# Minibinder mutations against D,D-heptose 1,7-bisphosphate phosphatase

The target was D,D-heptose 1,7-bisphosphate phosphatase from Bacillota.

Target sequence: MNKAIFLDRDGTINIDYGYVHEKEKFKFIDGALEGLKILNDLDYTLIIITNQSGIGRKYFTEKEFKILNTYMLEKLRENDINIAKVYYCPHIDEDNCNCRKPGLELFYQAIKEFKIDPSTSYAIGDKERDLSICSKLKVKGILLTNDKNNDYICKSSLLEAAKYIADSNRSEKR

Starting binder sequence: NELMEAHFEMIEELDRMLVEVRREKKEAGGKNEAFYDQLEKQIAAAVKAHSDAIVALDEAARQ

Here is the predicted structure of the unmutated complex.
């Protein structure tokens, strides 16, 4: 069984300029690369789960999304960060799909495909819907925000979340 | 483009294989480390080749 980090993309890894589908507008958030490197080196299976309603809205195509995805993954590989898979939901709310977060379908697919143990795993995102799996399984949630939230551990960046996870692993008695 | 889709699919499969190789390496407890390291390098090189092909195909389509 594998330990995993479930990651949002927009607003967590890259700056959320809205419907980002071009490499010229794809910018890593400060601390994202450093945080991902820490998590990678702790041997987490890194999984991205992202809502991409721009596809359903026809603002860009699935092919354009996949081309940008290839660019992002290559930049991550250049920094010795390996993402196991990017799962995405192309739908708009009106489609009533099961895959758009807070729906859990993509989390369940990742857990099955990569044989993930939820109890050793984290979810990290900038919106509460990114952490929806935590209410169903023993996945630990970290909300990226400068605000306080009583339901989740809050950290200001992916780097600070990664440092917290690293510290928690060293402190664990079992 | 059917050719580009084939490259996307190969990358997904290779990334899945990398997860499996890393799990096997961990379960081996240090045995055969050079073999697993070589296998990881071979997978990474294959991913890079497919990624470069996607970039080239995208650039050709824009001309």
């Amino acid at each position: 069984m594998n330990k995993a980090i479930f990651l949002d993309r927009d607003g967590t890894i890259n700056i959320d300029y809205g419907y980002v589908h071009e490499k010229e507008k794809f910018k890593f958030i400060d601390g994202a690369l450093e945080g991902l490197k820490i998590l990678n080196d702790l041997d987490y299976t890194l999984i991205i789960i992202t809502n991409q309603s721009g596809i359903g809205r026809k603002y860009f195509t699935e092919k354009e999304f996949k081309i940008l995805n290839t660019y992002m993954l290559e930049k991550l590989r250049e920094n010795d960060i390996n993402i196991a898979k990017v799962y995405y939901c192309p739908h708009i709310d009106e489609d009533n799909c099961n895959c758009r977060k807070p729906g859990l379908e993509l989390f369940y697919q990742a857990i099955k495909e990569f044989k993930i143990d939820p109890s050793t795993s984290y979810a990290i995102g900038d919106k509460e819907r990114d952490l929806s799996i935590c209410s169903k399984l023993k996945v630990k949630g970290i909300l990226l925000t400068n605000d306080k939230n009583n339901d989740y551990i809050c950290k200001s960046s992916l780097l600070e979340a990664a440092k917290y996870i690293a510290d928690s692993n060293r402190s664990e008695k079992r | 483009n059917e050719l580009m889709e084939a490259h996307f699919e190969m990358i997904e499969e290779l990334d899945r294989m990398l997860v499996e190789v890393r799990r096997e390496k961990k379960e081996a407890g240090g045995k055969n480390e050079a073999f697993y390291d070589q296998l990881e390098k071979q997978i990474a090189a294959a991913v890079k080749a497919h990624s470069d092909a996607i970039v080239a195909l995208d650039e050709a389509a824009r001309q």

All structures and binding outcomes described here were computed, and none was measured.

## 1. V19S and S51T

The binder mutations V19S and S51T left predicted affinity essentially unchanged. In helix 1, V19 had rested against target A84 and F114, whereas the smaller, polar serine reached only A84. In helix 2, T51 traded a hydrogen bond to target E74 for packing against T70 and E74. Elsewhere, binder E12 gained a salt bridge to target K85 and binder R22 a hydrogen bond to target N40, perhaps offsetting the losses. The starting design remained the reference.

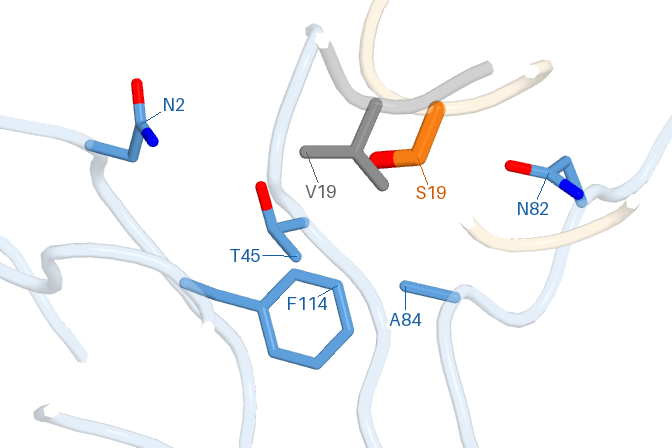
V19S near target A84 and F114, with the old side chain in gray, the new one in orange and target residues in blue. Dashes in these pictures mark polar contacts in a single prediction; only those that persist from model to model count as bonds in the text.

## 2. E5R and R23K

With E5R and R23K, the candidate was expected to be a much weaker binder. E5, in helix 1, had formed a salt bridge with target K66, and R23 had sat near the similarly charged target K115. The binder adopted a different pose, in which neither new residue held a contact. Reversing the charge opposite K66 was the likelier cause, since R23K conserved charge.

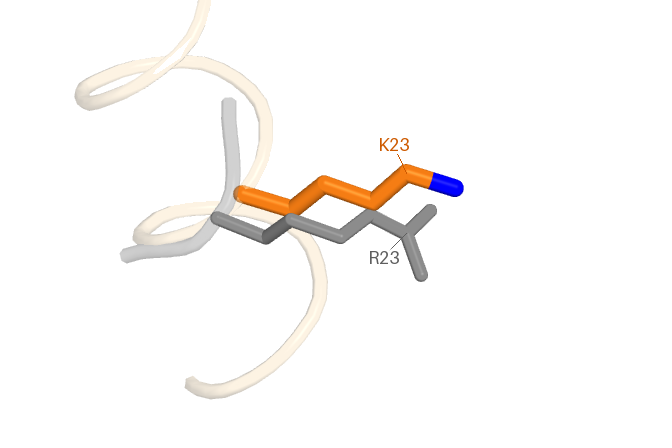
The R23K site, with no target residue close enough to be drawn.

## 3. R22Q, R23Y and I54S

The combination of R22Q, R23Y and I54S underperformed in silico. Binder R22 had packed against target N82, and I54, in helix 2, against target T70. In an altered pose, Q22 grazed target I92, S54 met target Y17 and Y23 had no lasting partner. Shortening side chains on both helices may have loosened the original fit.

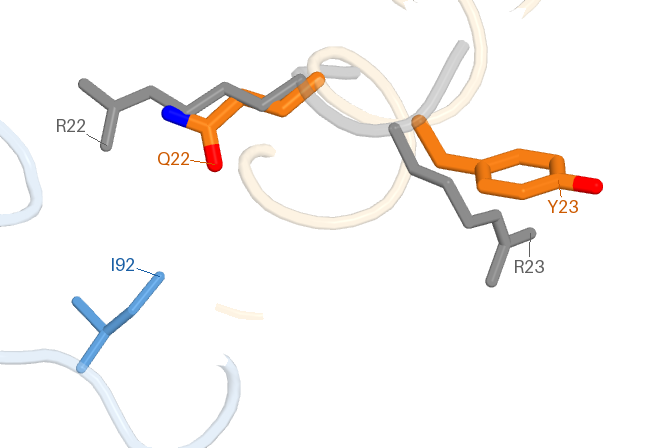
R22Q and R23Y, shown with target I92.

## 4. R16K, R23I and F35L

Predicted affinity increased with R16K, R23I and F35L. K16 kept the salt bridge that R16 had made with target E113, added packing against E113 and F114, and no longer crowded the positive target K85. I23 replaced a charge near target K115 with a contact to target N2, while position 35, in helix 2, had no steady target contact before or after. Binder R22 also gained a hydrogen bond to target N40, although binder K26 came near the like charge of target K3.

Closer packing and less repulsion around positions 16 and 23 plausibly explained the gain, but no mutation was tested alone. This candidate became the reference.

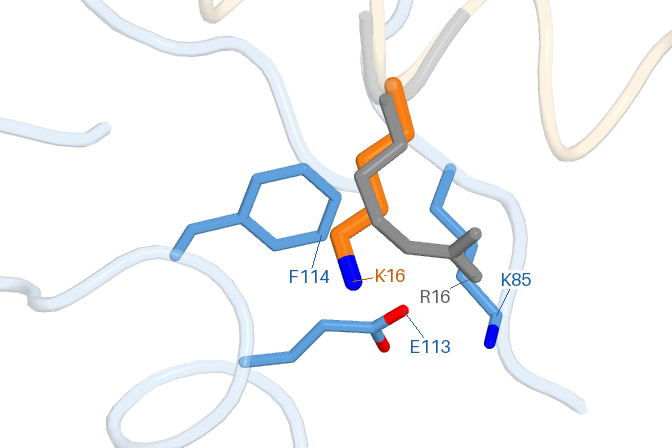
R16K beside target K85, E113 and F114.

## 5. F8W and K26Y

F8W and K26Y were predicted to destabilize the complex. W8, in helix 1, retained the phenylalanine's packing on target K66 and I67 and added a hydrogen bond to T70. Y26 removed the charge near target K3 and made no steady contact. Binder E12 moved close to the like-charged target E113, but the contacts otherwise looked favorable and did not readily explain the decline.

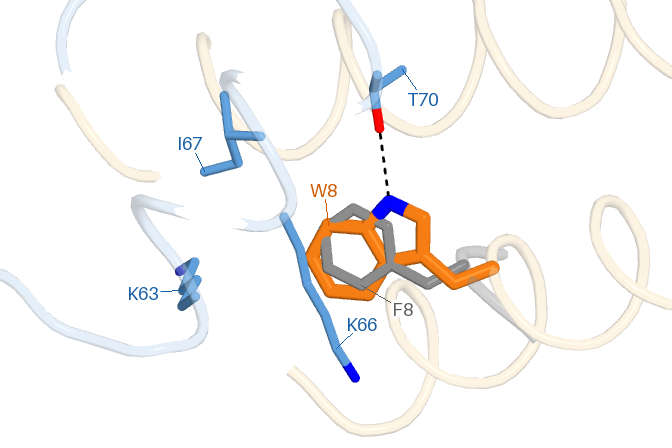
F8W among target K63, K66, I67 and T70.

## 6. R22Q and D58R

Introducing R22Q and D58R sharply decreased predicted affinity, and the binder could not be placed reliably. In the reference, R22 had hydrogen-bonded to the side chain and backbone of target N40 and formed a salt bridge with D43, while binder D58 lay against target I67. Glutamine could not supply that salt bridge, and an arginine at 58 may have been unwelcome on a target helix carrying K63 and K66.

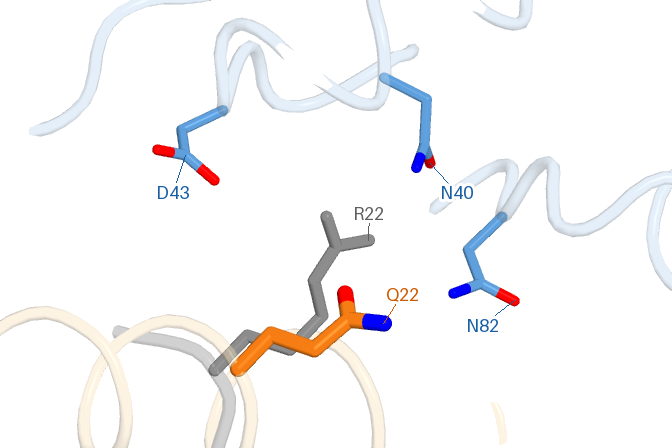
R22Q with target N40, D43 and N82.

## 7. L18F and I23R

The candidate bearing L18F and I23R greatly underperformed in silico. L18 and I23, both in helix 1, had touched target N82 and N2, respectively. The pose changed, leaving F18 against target R57 and I92 and R23 without a partner. The ring may have fitted poorly beside N82, and the restored arginine may have renewed the repulsion from target K115.

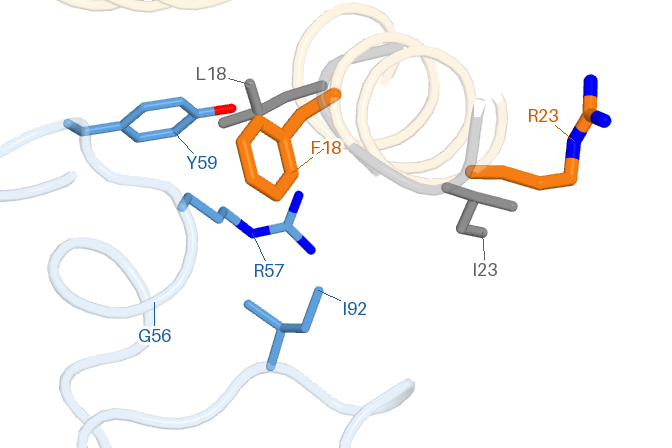
L18F and I23R, shown with target G56, R57, Y59 and I92.

## 8. F8L and D58M

F8L together with D58M gave what was expected to be a far weaker binder, with no dependable pose. Both original residues had contacted target I67, and F8 had also covered K66. The replacements were hydrophobic, so hydrophobicity alone appeared insufficient here, and the shape of the ring or the charge of the aspartate may have mattered.

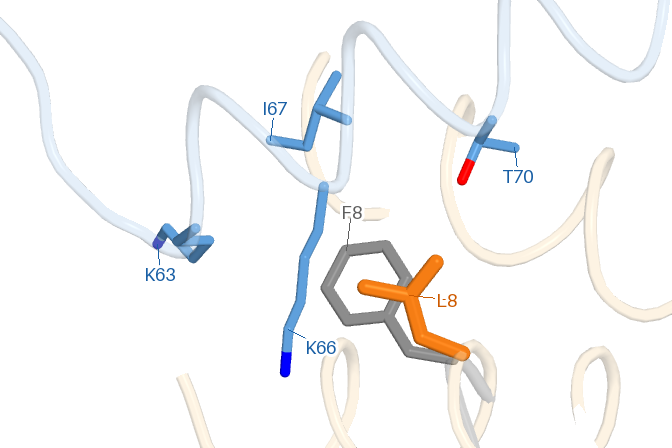
F8L overlaid near target K63, K66, I67 and T70.

## 9. F8H and L18H

Predicted affinity decreased with F8H and L18H. The binder left the site where F8 had packed on target K66 and I67 and L18 on target N82. H8 instead lay against target D16 and hydrogen-bonded to its backbone, and H18 met target R57. The more polar histidines were probably poor substitutes for nonpolar packing at the original site.

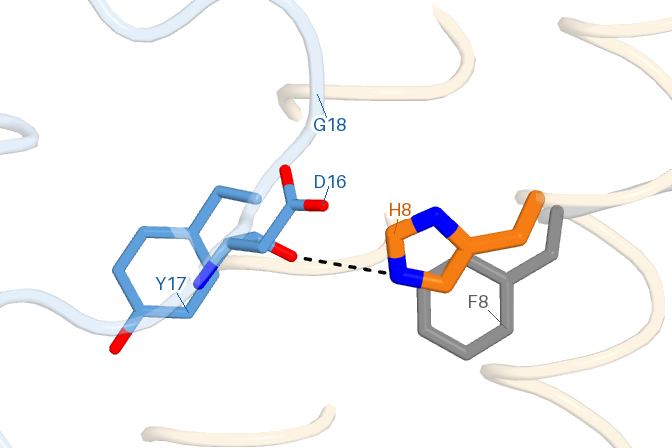
F8H with target D16, Y17 and G18.

## 10. L18M and V47A

With L18M and V47A, the candidate outperformed the reference in silico. Both positions kept their partners, with M18 against target N82 and A47, in helix 2, against target R77. A flexible methionine and a smaller, helix-favoring alanine may have let the helices settle more comfortably. The contacts themselves offered little explanation, since binder I23 largely withdrew from target N2, and binder E12 and K16 approached the like charges of target E113 and K85, respectively. Both mutations were carried forward in the new reference.

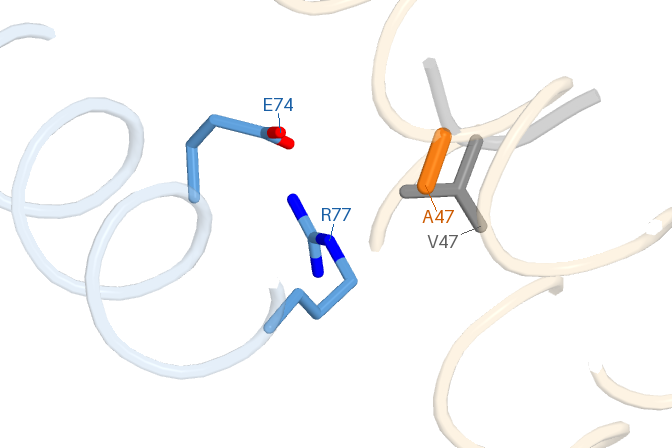
V47A beside target E74 and R77.

## 11. I11L and I54K

I11L and I54K were predicted to destabilize the complex severely, and no convincing pose emerged. Binder I11 had only brushed target T70 and R77, and binder I54 had made similarly light contact with target I67 and T70. These contacts hardly accounted for so large an effect, although a lysine beside the nonpolar I67 may have been costly, or the binder's own helix packing may have suffered.

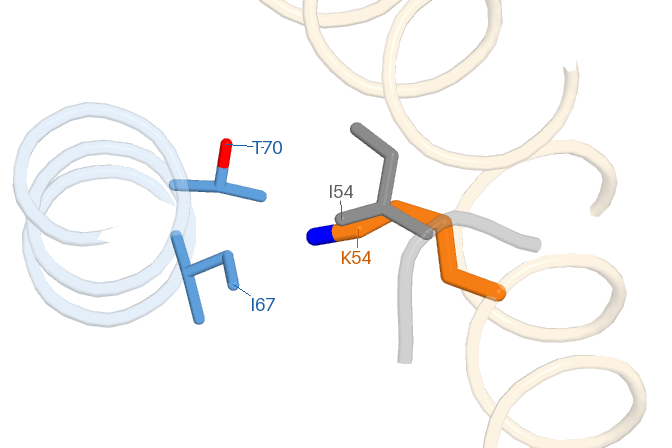
I54K near target I67 and T70.

## 12. V19A and K48H

A large decrease in predicted affinity followed V19A and K48H. V19 had packed on target A84 and F114, and K48, in helix 2, on target E74. In a different pose, A19 lacked a partner, while H48 met target H21 and Y59 and hydrogen-bonded to the Y59 backbone. Because serine at 19 had been tolerated in candidate 1, losing the lysine beside the acidic E74 may have been the greater cost.

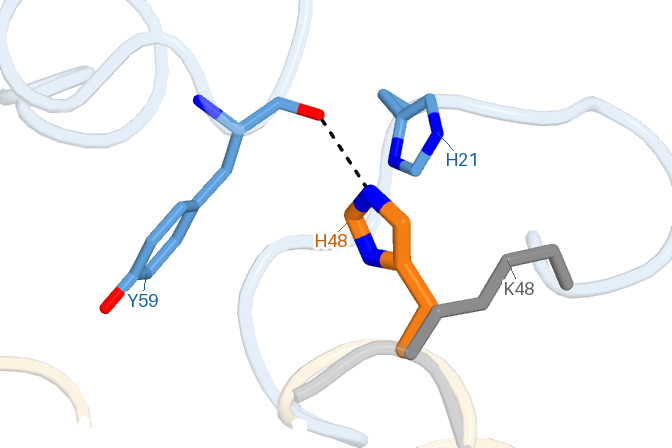
K48H with target H21 and Y59.

## 13. E5K, M18F and R22F

The candidate with E5K, M18F and R22F was expected to bind much more weakly. It lost the salt bridge from E5 to target K66, the packing of M18 on target N82 and the hydrogen bonds from R22 to target N40. The binder relocated, placing F18 on target R57 and I92 and F22 on I92 and E94, with K5 unpaired. As in candidate 2, a positive residue at 5 probably disfavored the site near K66.

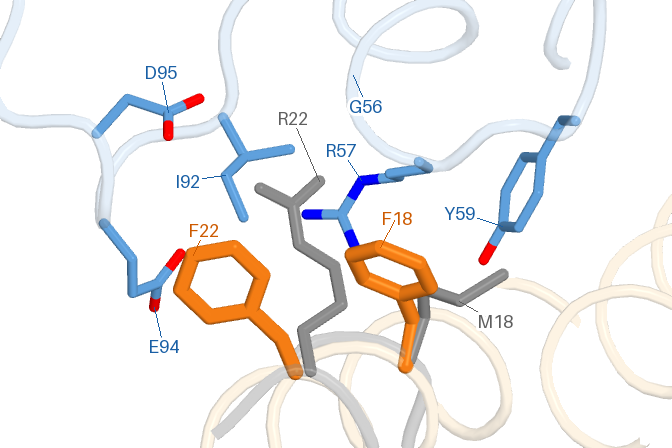
R22F and M18F with target residues including R57, I92 and E94.

## 14. F8E, K16R and V19D

F8E, K16R and V19D underperformed by a wide margin in silico. Acids replaced the binder's nonpolar contacts with target K66 and I67 at position 8 and with A84 and F114 at position 19. In the resulting new pose, D19 formed a salt bridge with target R57, E8 was unpaired and R16 lacked the link that K16 had made to target E113. The cost of burying charges probably disfavored the original site.

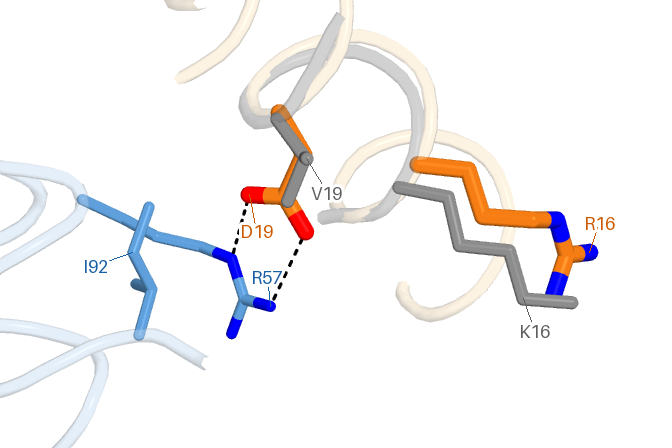
V19D and K16R, shown with target R57 and I92.

## 15. F8H, A47D and S51Y

Combining F8H, A47D and S51Y was predicted to destabilize the complex markedly. F8 had lain on target K66 and I67, A47 on R77, and S51 lightly against T70 and E74. The pose shifted, none of the replacements held a contact, and binder E12 lost its salt bridge to target K85. D47 did not pair with R77 despite their opposite charges, and tyrosine may have been too bulky where serine and threonine had fitted.

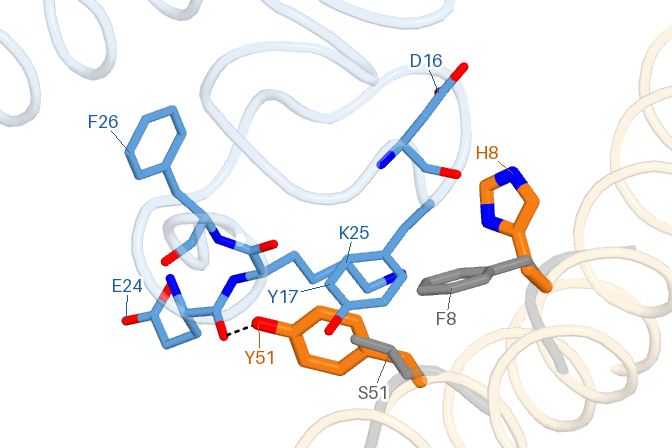
F8H and S51Y with target residues including D16, Y17 and F26.

## 16. E12W, K16D and K26H

Predicted affinity fell steeply with E12W, K16D and K26H, and the binder's placement became uncertain. Binder E12 and K16, one helical turn apart, had formed salt bridges with target K85 and E113, respectively. Tryptophan removed the first pairing and aspartate reversed the charge of the second. These changes probably mattered more than K26H, since K26 had scarcely reached target D43.

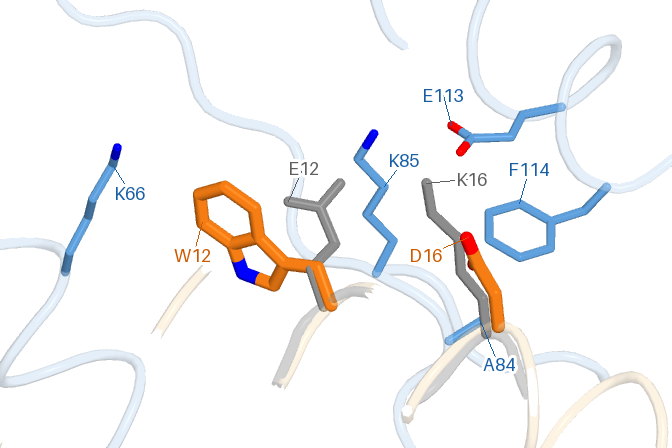
K16D and E12W overlaid near target residues including K85, E113 and F114.

## 17. F8K and K16R

F8K and K16R yielded a candidate expected to be a far weaker binder, for which no pose was trustworthy. F8K exchanged the ring on target K66 and I67 for a charge likely to repel K66. K16 had contacted target E113 and F114, but arginine had also paired with E113 in the starting design, making F8K the more probable cause.

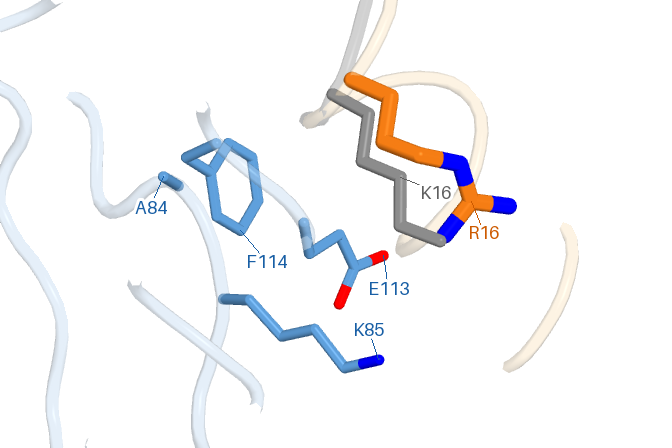
K16R overlaid near target A84, K85, E113 and F114.

## 18. M17L, I23V and N32D

With M17L, I23V and N32D, the candidate performed about as well as the reference in silico. Position 17, in helix 1, and position 32, in the binder's loop, had no steady target contact in either design, and V23 skimmed target N2 much as I23 had. Their peripheral locations probably explained the tolerance. The reference was kept.

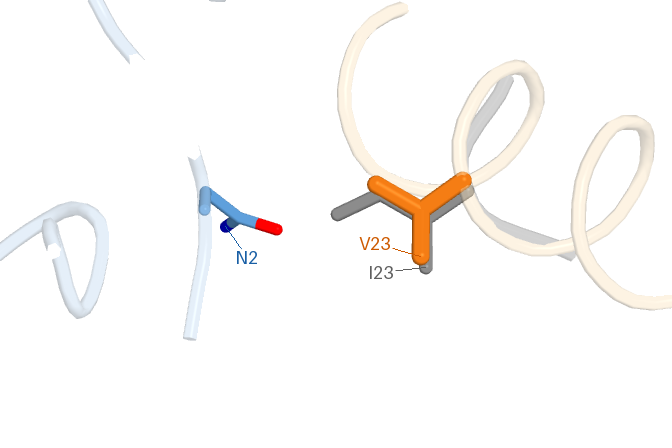
I23V beside target N2.

## 19. F8Y, D15Y and R22P

F8Y, D15Y and R22P greatly decreased predicted affinity and left the pose unresolved. F8Y added a hydroxyl to the ring that had packed on target K66 and I67, and D15Y removed a salt bridge from helix 1 to target R77. Proline could not reproduce the hydrogen bonds from R22 to target N40 and may also have distorted the helix.

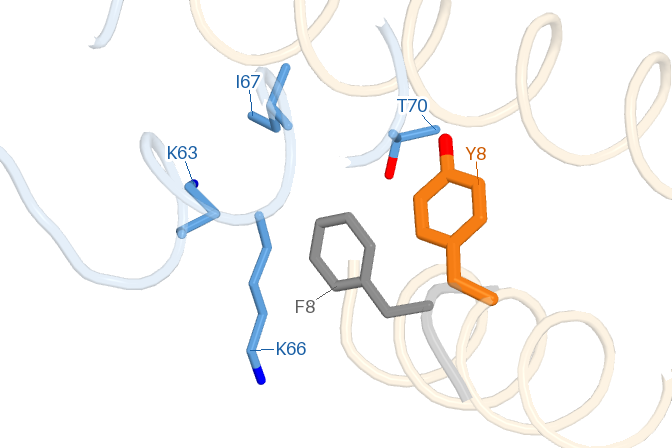
F8Y overlaid near target K63, K66, I67 and T70.

## Final design and target preferences

Candidate 10 was the best design overall. It carried R16K, L18M, R23I, F35L and V47A, had a confidently modelled interface and was expected to be a much stronger binder than the starting design.

Final binder sequence: NELMEAHFEMIEELDKMMVEVRIEKKEAGGKNEALYDQLEKQIAAAAKAHSDAIVALDEAARQ

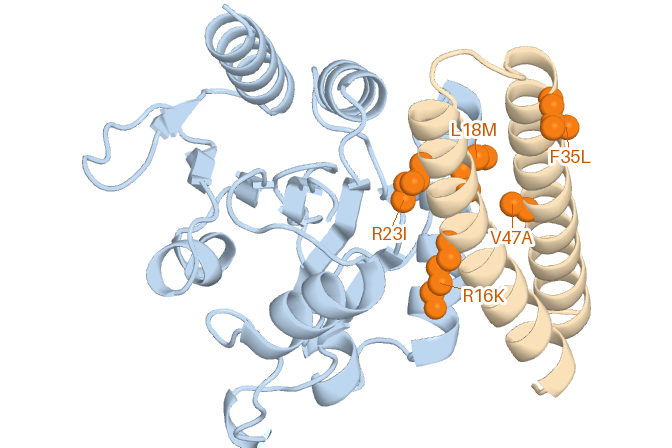
The final complex, with the target in pale blue, the binder in pale orange and side chains that differ from the start as orange spheres.

The predictions favored an interface carried mainly by binder helix 1, although mutations always came in groups and individual preferences remained inferences. Nonpolar packing came from M4 on target K63 and I67, F8 on K66 and I67, M18 on N82, and V19 on A84 and F114. Every candidate that replaced F8 underperformed. Complementary charges accompanied this packing, with acidic E5, E12 and D15 facing target K66, K85 and R77, and K16 facing target E113. R22 supplied hydrogen bonds to target N40.

On helix 2, the predictions favored a small alanine at 47 against target R77, serine or threonine at 51, and retention of K48 beside target E74 and of I54 and D58 near target I67. A nonpolar residue suited position 23, and positions 17 and 32 tolerated modest changes. The predictions argued against reversed charges at 5 or 16, charged residues at 8 or 19, rings at 18 or 51, and loss of the arginine at 22.